Student: The target is a beta-lactamase from Spirochaetales: MNAQKGFIKTAEQPIKGLSAEQKAKLNRKGNEFFNKKDIQAAERIFMTTGYSDGLTRIGDYYVLNNEKIKALKFYRLAHNKNKENMLLDEFAAIIRLFI

The starting design is a 69-residue minibinder: MKEEEKKLARKVIDEINAFIAYLEKLKKKANPEEKPKYERAIKFLREFIKEFSPEELVEIFEDFKKRIQ

This is the structural model for those sequences.
């Protein structure tokens, strides 16, 4: 009989965020998905938890797969200014050739 | 989204699309050695519009313009 513990759903939303323990559990599962190459599942988890290292790894994956604009998106979500700036500088160098 | 933000986002998207069209003209005239750099720039610009919301495009494009100088 776990109805009261597990089913705080439509009637109220007393928890708007995730606890540190909930984030840690999700991030471990996200790491498992990433290691299994289920990148989409990993990215959904890391976007939910805000796991900067996980989101950076997603960005690195997209760089390796030559999807650098997607990588930029995940570096921004990760708040990884170094890697964001590296990609923006690369893009600026490309565009400067034509100005 | 505010009306001013919508106007600015449309302007950014229009500028990117105009630049893509310009690069496509240059690519047509380019020798074979030069075509790949045009293709790379065009791909990059198209992916920008595809992957980011209008608000994100405005933010990123402002930062990007500073880097071009």
């Amino acid at each position: 009989m776990n109805a009261q513990k597990g089913f705080i759903k439509t009637a109220e939303q007393p928890i708007k965020g995730l606890s540190a323990e909930q984030k840690a559990k999700l991030n471990r599962k996200g790491n498992e998905f990433f290691n299994k190459k289920d990148i989409q599942a990993a990215e959904r988890i890391f976007m939910t938890t805000g796991y900067s290292d996980g989101l950076t790894r997603i960005g690195d994956y997209y760089v390796l797969n030559n999807e650098k604009i997607k990588a930029l998106k995940f570096y921004r979500l990760a708040h990884n200014k170094n890697k964001e700036n590296m990609l923006l500088d690369e893009f600026a160098a490309i565009i400067r050739l034509f100005i | 989204m505010k009306e001013e933000e919508k106007k600015l986002a449309r302007k950014v998207i229009d500028e990117i699309n105009a630049f893509i069209a310009y690069l496509e003209k240059l690519k047509k005239k380019a020798n074979p050695e030069e075509k790949p750099k045009y293709e790379r720039a065009i791909k990059f610009l198209r992916e920008f519009i595809k992957e980011f919301s209008p608000e994100e495009l405005v933010e990123i494009f402002e930062d990007f313009k500073k880097r071009i100088q």

Where do they meet?

Tutor: The site is mostly helical. The target offers nonpolar I69, L72, L88, F91, A92, I94, I95, F98 and I99, along with charged K70, K73, R76 and D89. The binder engages it mainly through its second and third helices. All structures and outcomes here are computed predictions, not measurements.

Student: What does F64H do in the binder's third helix?

Tutor: F64 rests against target F91, A92 and I95. The variant underperforms the starting design by a wide margin in silico. It cannot be placed reliably on the target, probably because polar histidine suits this greasy patch poorly.

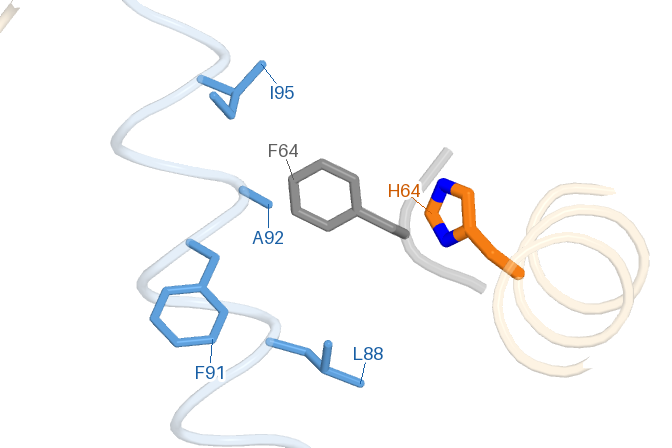
F64H is overlaid on the earlier design's pose, with the old side chain gray, the new one orange, and target L88, F91, A92 and I95 blue. Each close-up shows one of several predicted models, with close polar atoms joined by dashes; some don't hold up in repeat predictions, and the text doesn't count them.

Student: And A41I, in the second helix?

Tutor: A41 touches target F98. The predicted result is about even, so alanine stays. Isoleucine finds no new partner, and binder L45 loses contact with target I95.

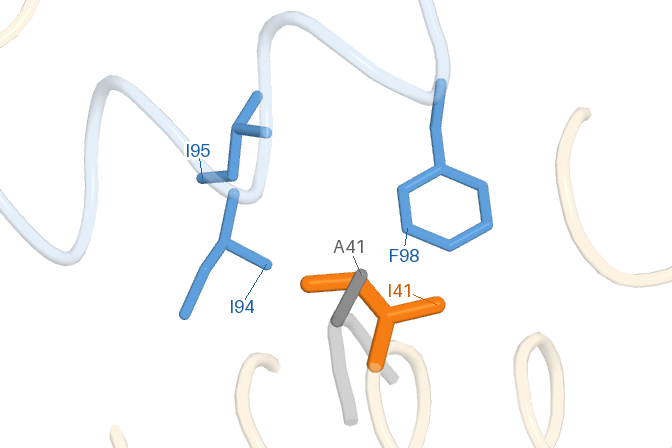
A41I is shown with target I94, I95 and F98.

Student: What about E51T, further along that helix?

Tutor: E51 lies against target I69 and K70. This variant roughly matches the start and is not kept. Threonine holds I69 and trades K70 for K73, apparently an even exchange.

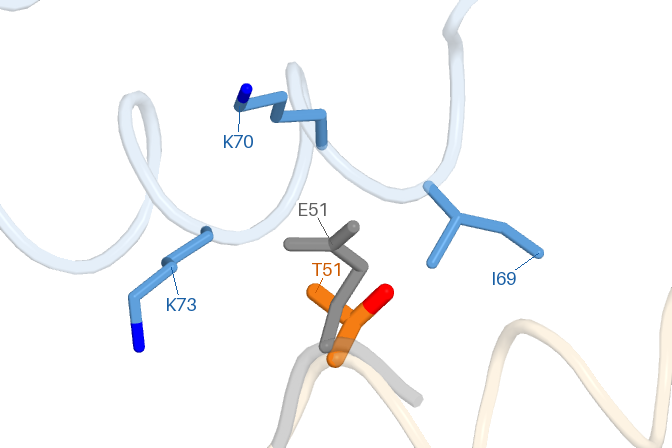
E51T is shown with target I69, K70 and K73.

Student: And E51D, replacing the same glutamate?

Tutor: It underperforms in silico. Aspartate makes a backbone hydrogen bond with target K73, binder E56 gains a salt bridge to K73, and binder I60 reaches target L72. But the shorter side chain leaves I69 and K70, which may outweigh those gains.

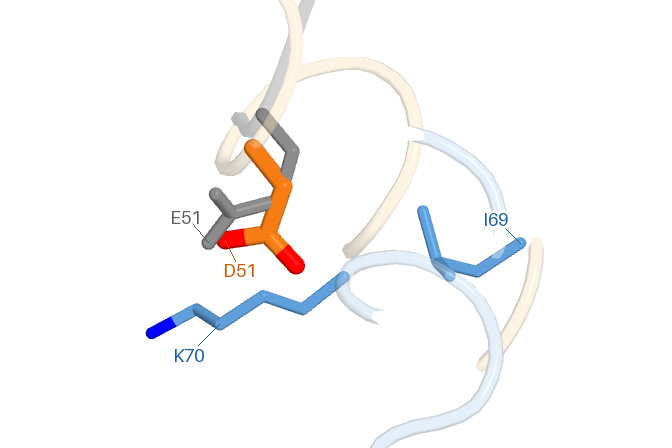
E51D appears beside target I69 and K70.

Student: How does E51V compare?

Tutor: It outperforms the start in silico and becomes the current lead. Valine touches target I69 and K73, and the backbone hydrogen bond and E56 bridge to K73 both appear. Binder F44 shifts from target I69 and I95 to I94. The order of valine, threonine and aspartate suggests that nonpolar surface beside I69 helps.

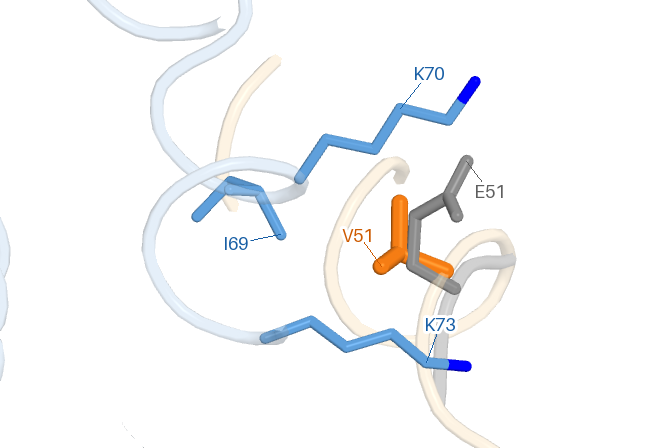
E51V appears beside target I69, K70 and K73.

Student: What happens with K37L and I60V together?

Tutor: K37, in the second helix, touches target F98, while I60, in the third, touches target R76. In silico the pair outperforms the current lead, and both changes carry forward. L37 adds target L97, V60 adds target L72, and binder D63 forms a salt bridge with R76. A closer nonpolar fit and the bridge may both help, but neither change can be credited alone.

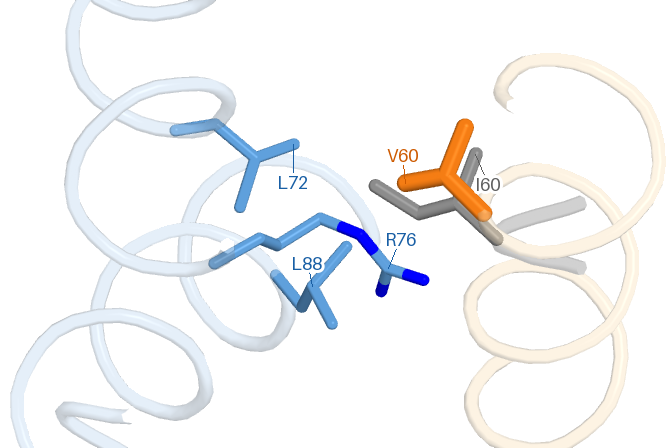
I60V is drawn with target L72, R76 and L88.

Student: What about F52H, in the loop between those helices?

Tutor: F52 spans target I69, L72, K73 and R76. This variant underperforms heavily in silico. Histidine only grazes I69 and K73, suggesting that the spot needs phenylalanine's larger, nonpolar ring.

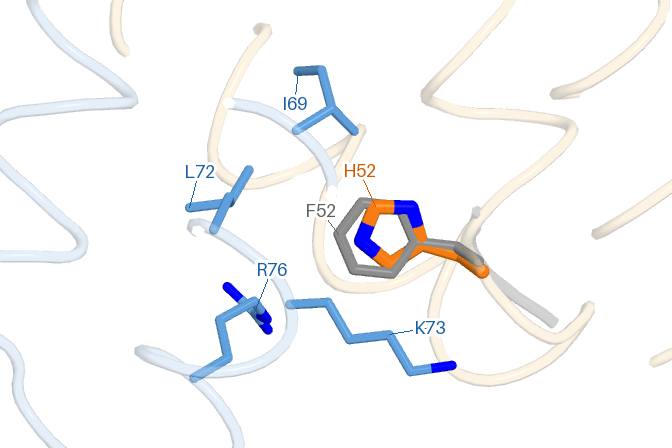
F52H is drawn with target I69, L72, K73 and R76.

Student: And Y22L, in the first helix?

Tutor: Y22 just brushes target F98. The prediction hardly moves, and tyrosine stays. Leucine has no lasting contact with the target, so the position seems peripheral.

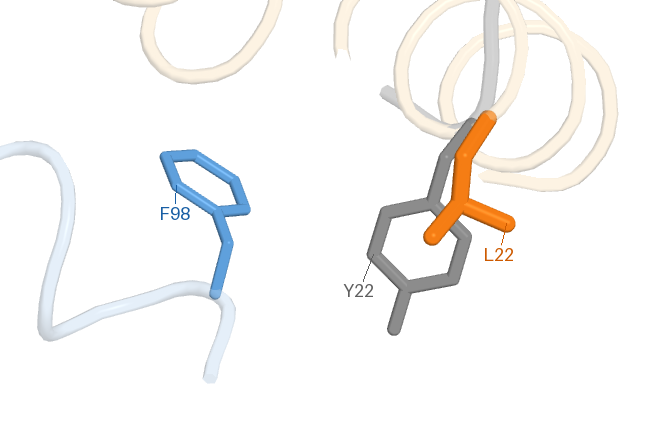
Y22L is shown near target F98.

Student: How does A41Y fare?

Tutor: A41 still sits against target F98. The variant underperforms the current lead badly in silico. Tyrosine touches target I94 as well as F98, but binder L37 loses target L97, and binder R40 loses a salt bridge to target E90. With isoleucine tolerated earlier, the ring may simply be too bulky.

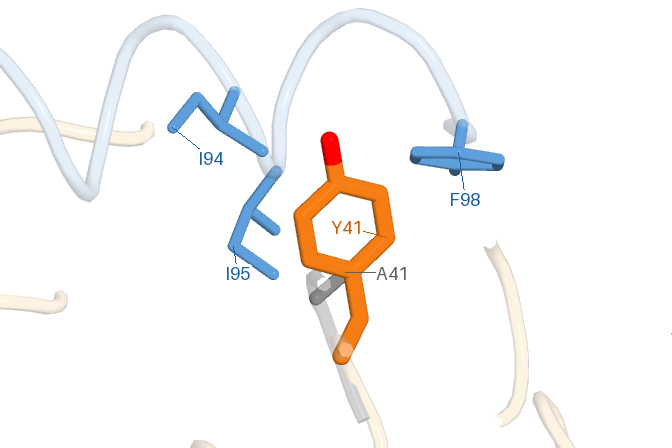
A41Y is shown with target I94, I95 and F98.

Student: What about R40A with F48L, both in the second helix?

Tutor: R40 bridges to target E90 and touches I94, but sits near the target's similarly charged K68. F48 covers target I69, L72 and F91. The pair comes out about level and is not adopted. A40 loses steady contact, L48 keeps only I69, and binder F44 moves from target I94 to I95. Relief of charge repulsion might offset the losses.

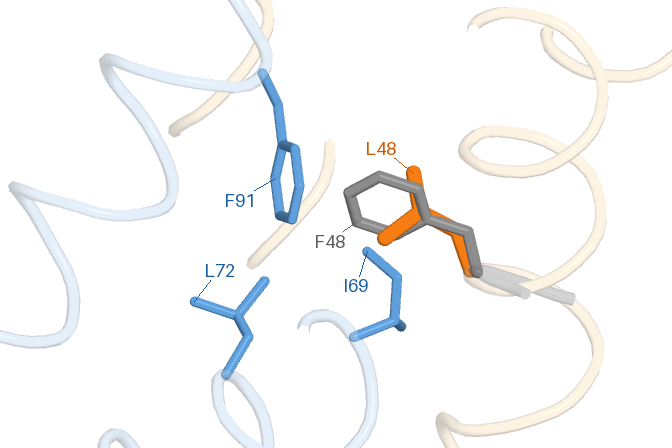
F48L appears with target I69, L72 and F91.

Student: And E47W with R67Q?

Tutor: E47, in the second helix, touches target I69. R67, in the third, lies against target N85 and L88, hydrogen-bonds to N85 and forms a salt bridge with D89. In silico this variant underperforms severely. No dependable bound arrangement emerges. The lost positive charge, the bulky tryptophan or both could be responsible.

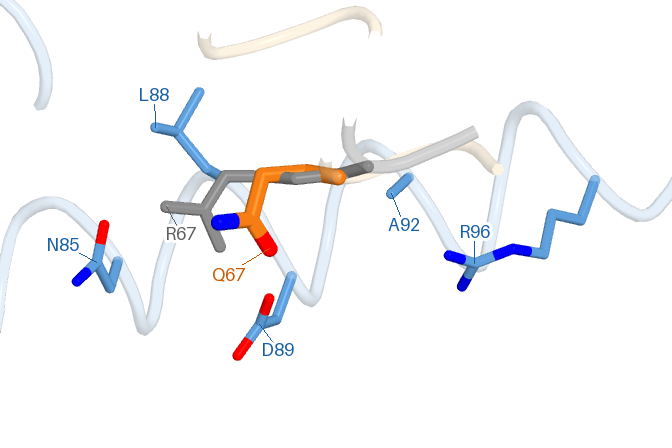
R67Q appears with target N85, L88, D89, A92 and R96.

Student: What does F44I do in the second helix?

Tutor: F44 contacts target F91 and I94. The variant outperforms the current lead in silico and takes its place. Isoleucine has the same partners, so the contacts do not explain the gain. Its compact shape may fit more easily.

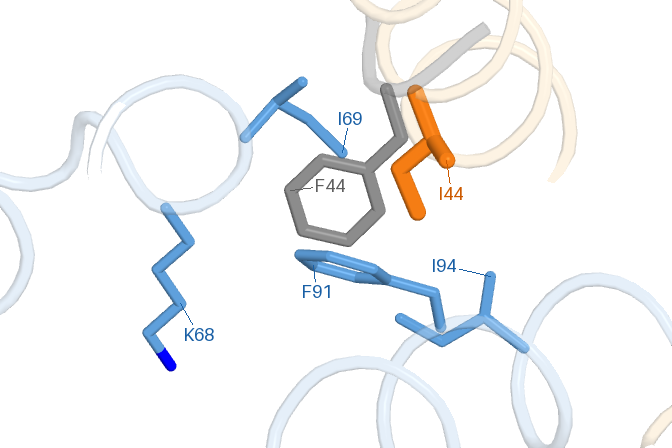
F44I is drawn with target K68, I69, F91 and I94.

Student: How about E62N with D63E, in the third helix?

Tutor: E62 has no regular target partner, while D63 bridges to target R76 and sits near the target's acidic E84. The outcome is essentially unchanged, and neither is kept. N62 stays out of contact, and E63 loses the bridge while remaining near E84, so that bridge may be dispensable.

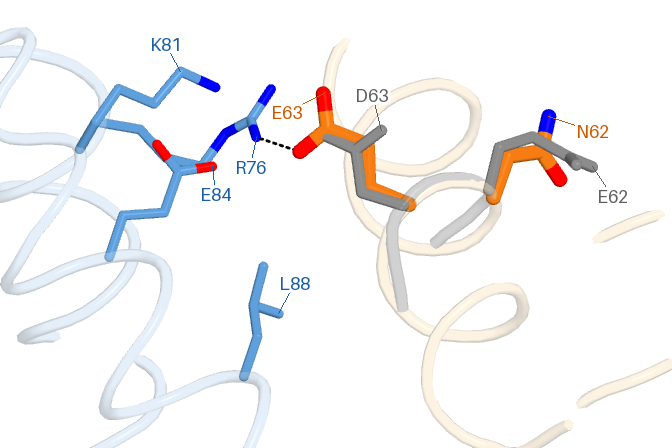
D63E and E62N are drawn with target R76, K81, E84 and L88.

Student: What about E47F on its own?

Tutor: E47 leans on target I69. The variant greatly underperforms in silico. Phenylalanine still touches I69, while binder D63 loses its bridge to target R76. The previous variant loses that bridge at little cost, so the contacts leave this result unexplained.

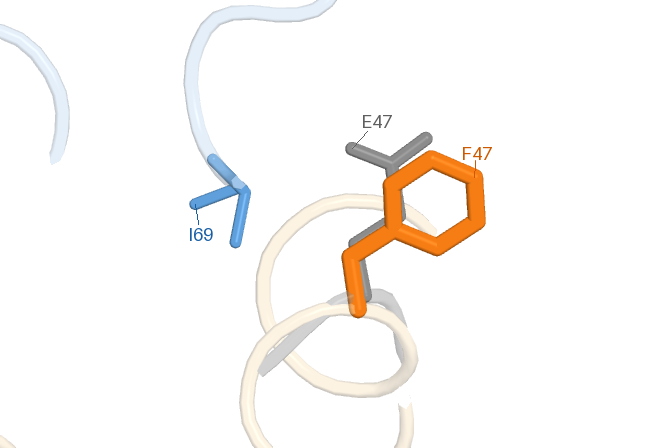
E47F is shown beside target I69.

Student: And E47I, at the same spot?

Tutor: It too underperforms sharply in silico. Isoleucine keeps target I69, but binder F52 loses it, and the D63 bridge disappears again. Glutamate's charge may matter near the target's lysines, though it shows no direct salt bridge.

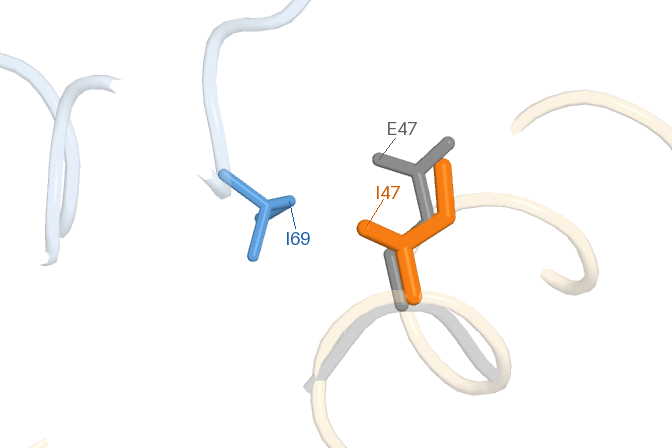
E47I is shown beside target I69.

Student: What does the neighbouring R46K do?

Tutor: R46 makes no consistent contact with the target. The variant is on a par with the current lead, which stands. Lysine makes none either, so the similar result is unsurprising.

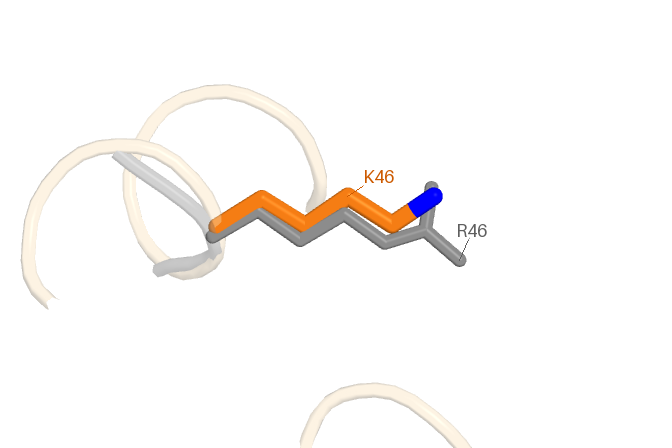
R46K is shown with no target residue close enough to draw.

Student: And L23F with F64L?

Tutor: L23, in the first helix, touches target F98, and F64 now covers target L88, F91, A92 and I95. The prediction is roughly a tie, so the current lead remains. F23 adds target I95 and I99, while L64 gives up I95. Binder I68 gains a backbone hydrogen bond with target R96 but loses I99, binder F19 loses I95, and R40's bridge to target E90 breaks. The larger residue may compensate for the smaller one.

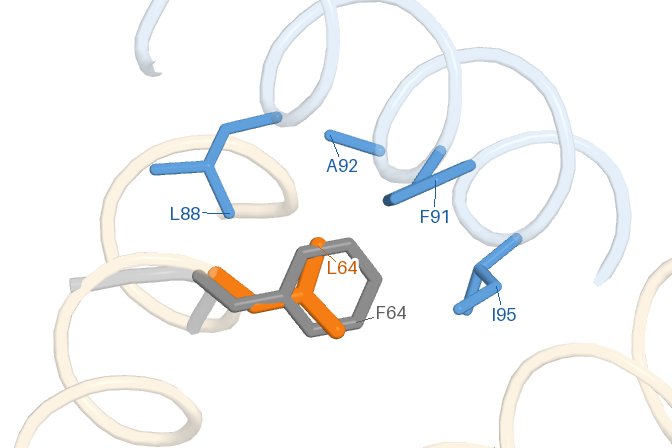
F64L appears with target L88, F91, A92 and I95.

Student: Which design is best overall?

Tutor: The one carrying K37L, F44I, E51V and I60V, which far outperforms the start in silico and has a confidently modelled interface: MKEEEKKLARKVIDEINAFIAYLEKLKKKANPEEKPLYERAIKILREFIKVFSPEELVEVFEDFKKRIQ

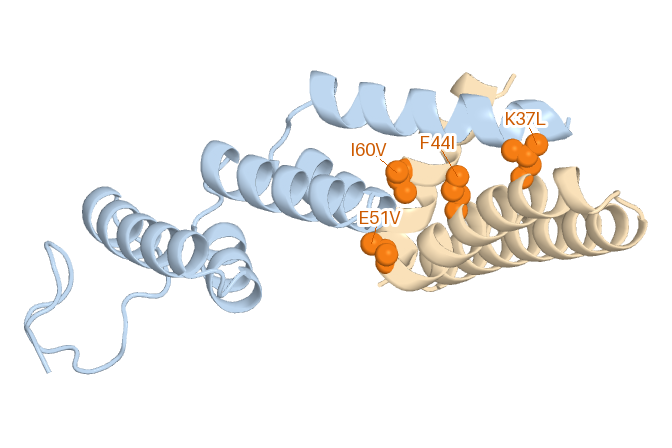
The final complex shows the target in pale blue and the binder in pale orange, with side chains that differ from the start as orange spheres.

Student: So what does this target want from a binder?

Tutor: The predictions favor a nonpolar core. Binder F52 covers target I69, L72, K73 and R76, and binder F64 covers target L88, F91, A92 and I95, with leucine tolerated at 64 alongside L23F. Compact, branched nonpolar residues suit binder positions 44 and 51, and L37 and V60 are favored as a pair.

Around that core, the predictions favor keeping binder E47, and the best model pairs binder R40, E56, E59 and R67 with target E90, K73, R76 and D89, respectively, though no variant isolates those bridges. On the binder, they argue against histidine at 52 or 64, tyrosine at 41, aspartate at 51 and hydrophobic replacements at 47.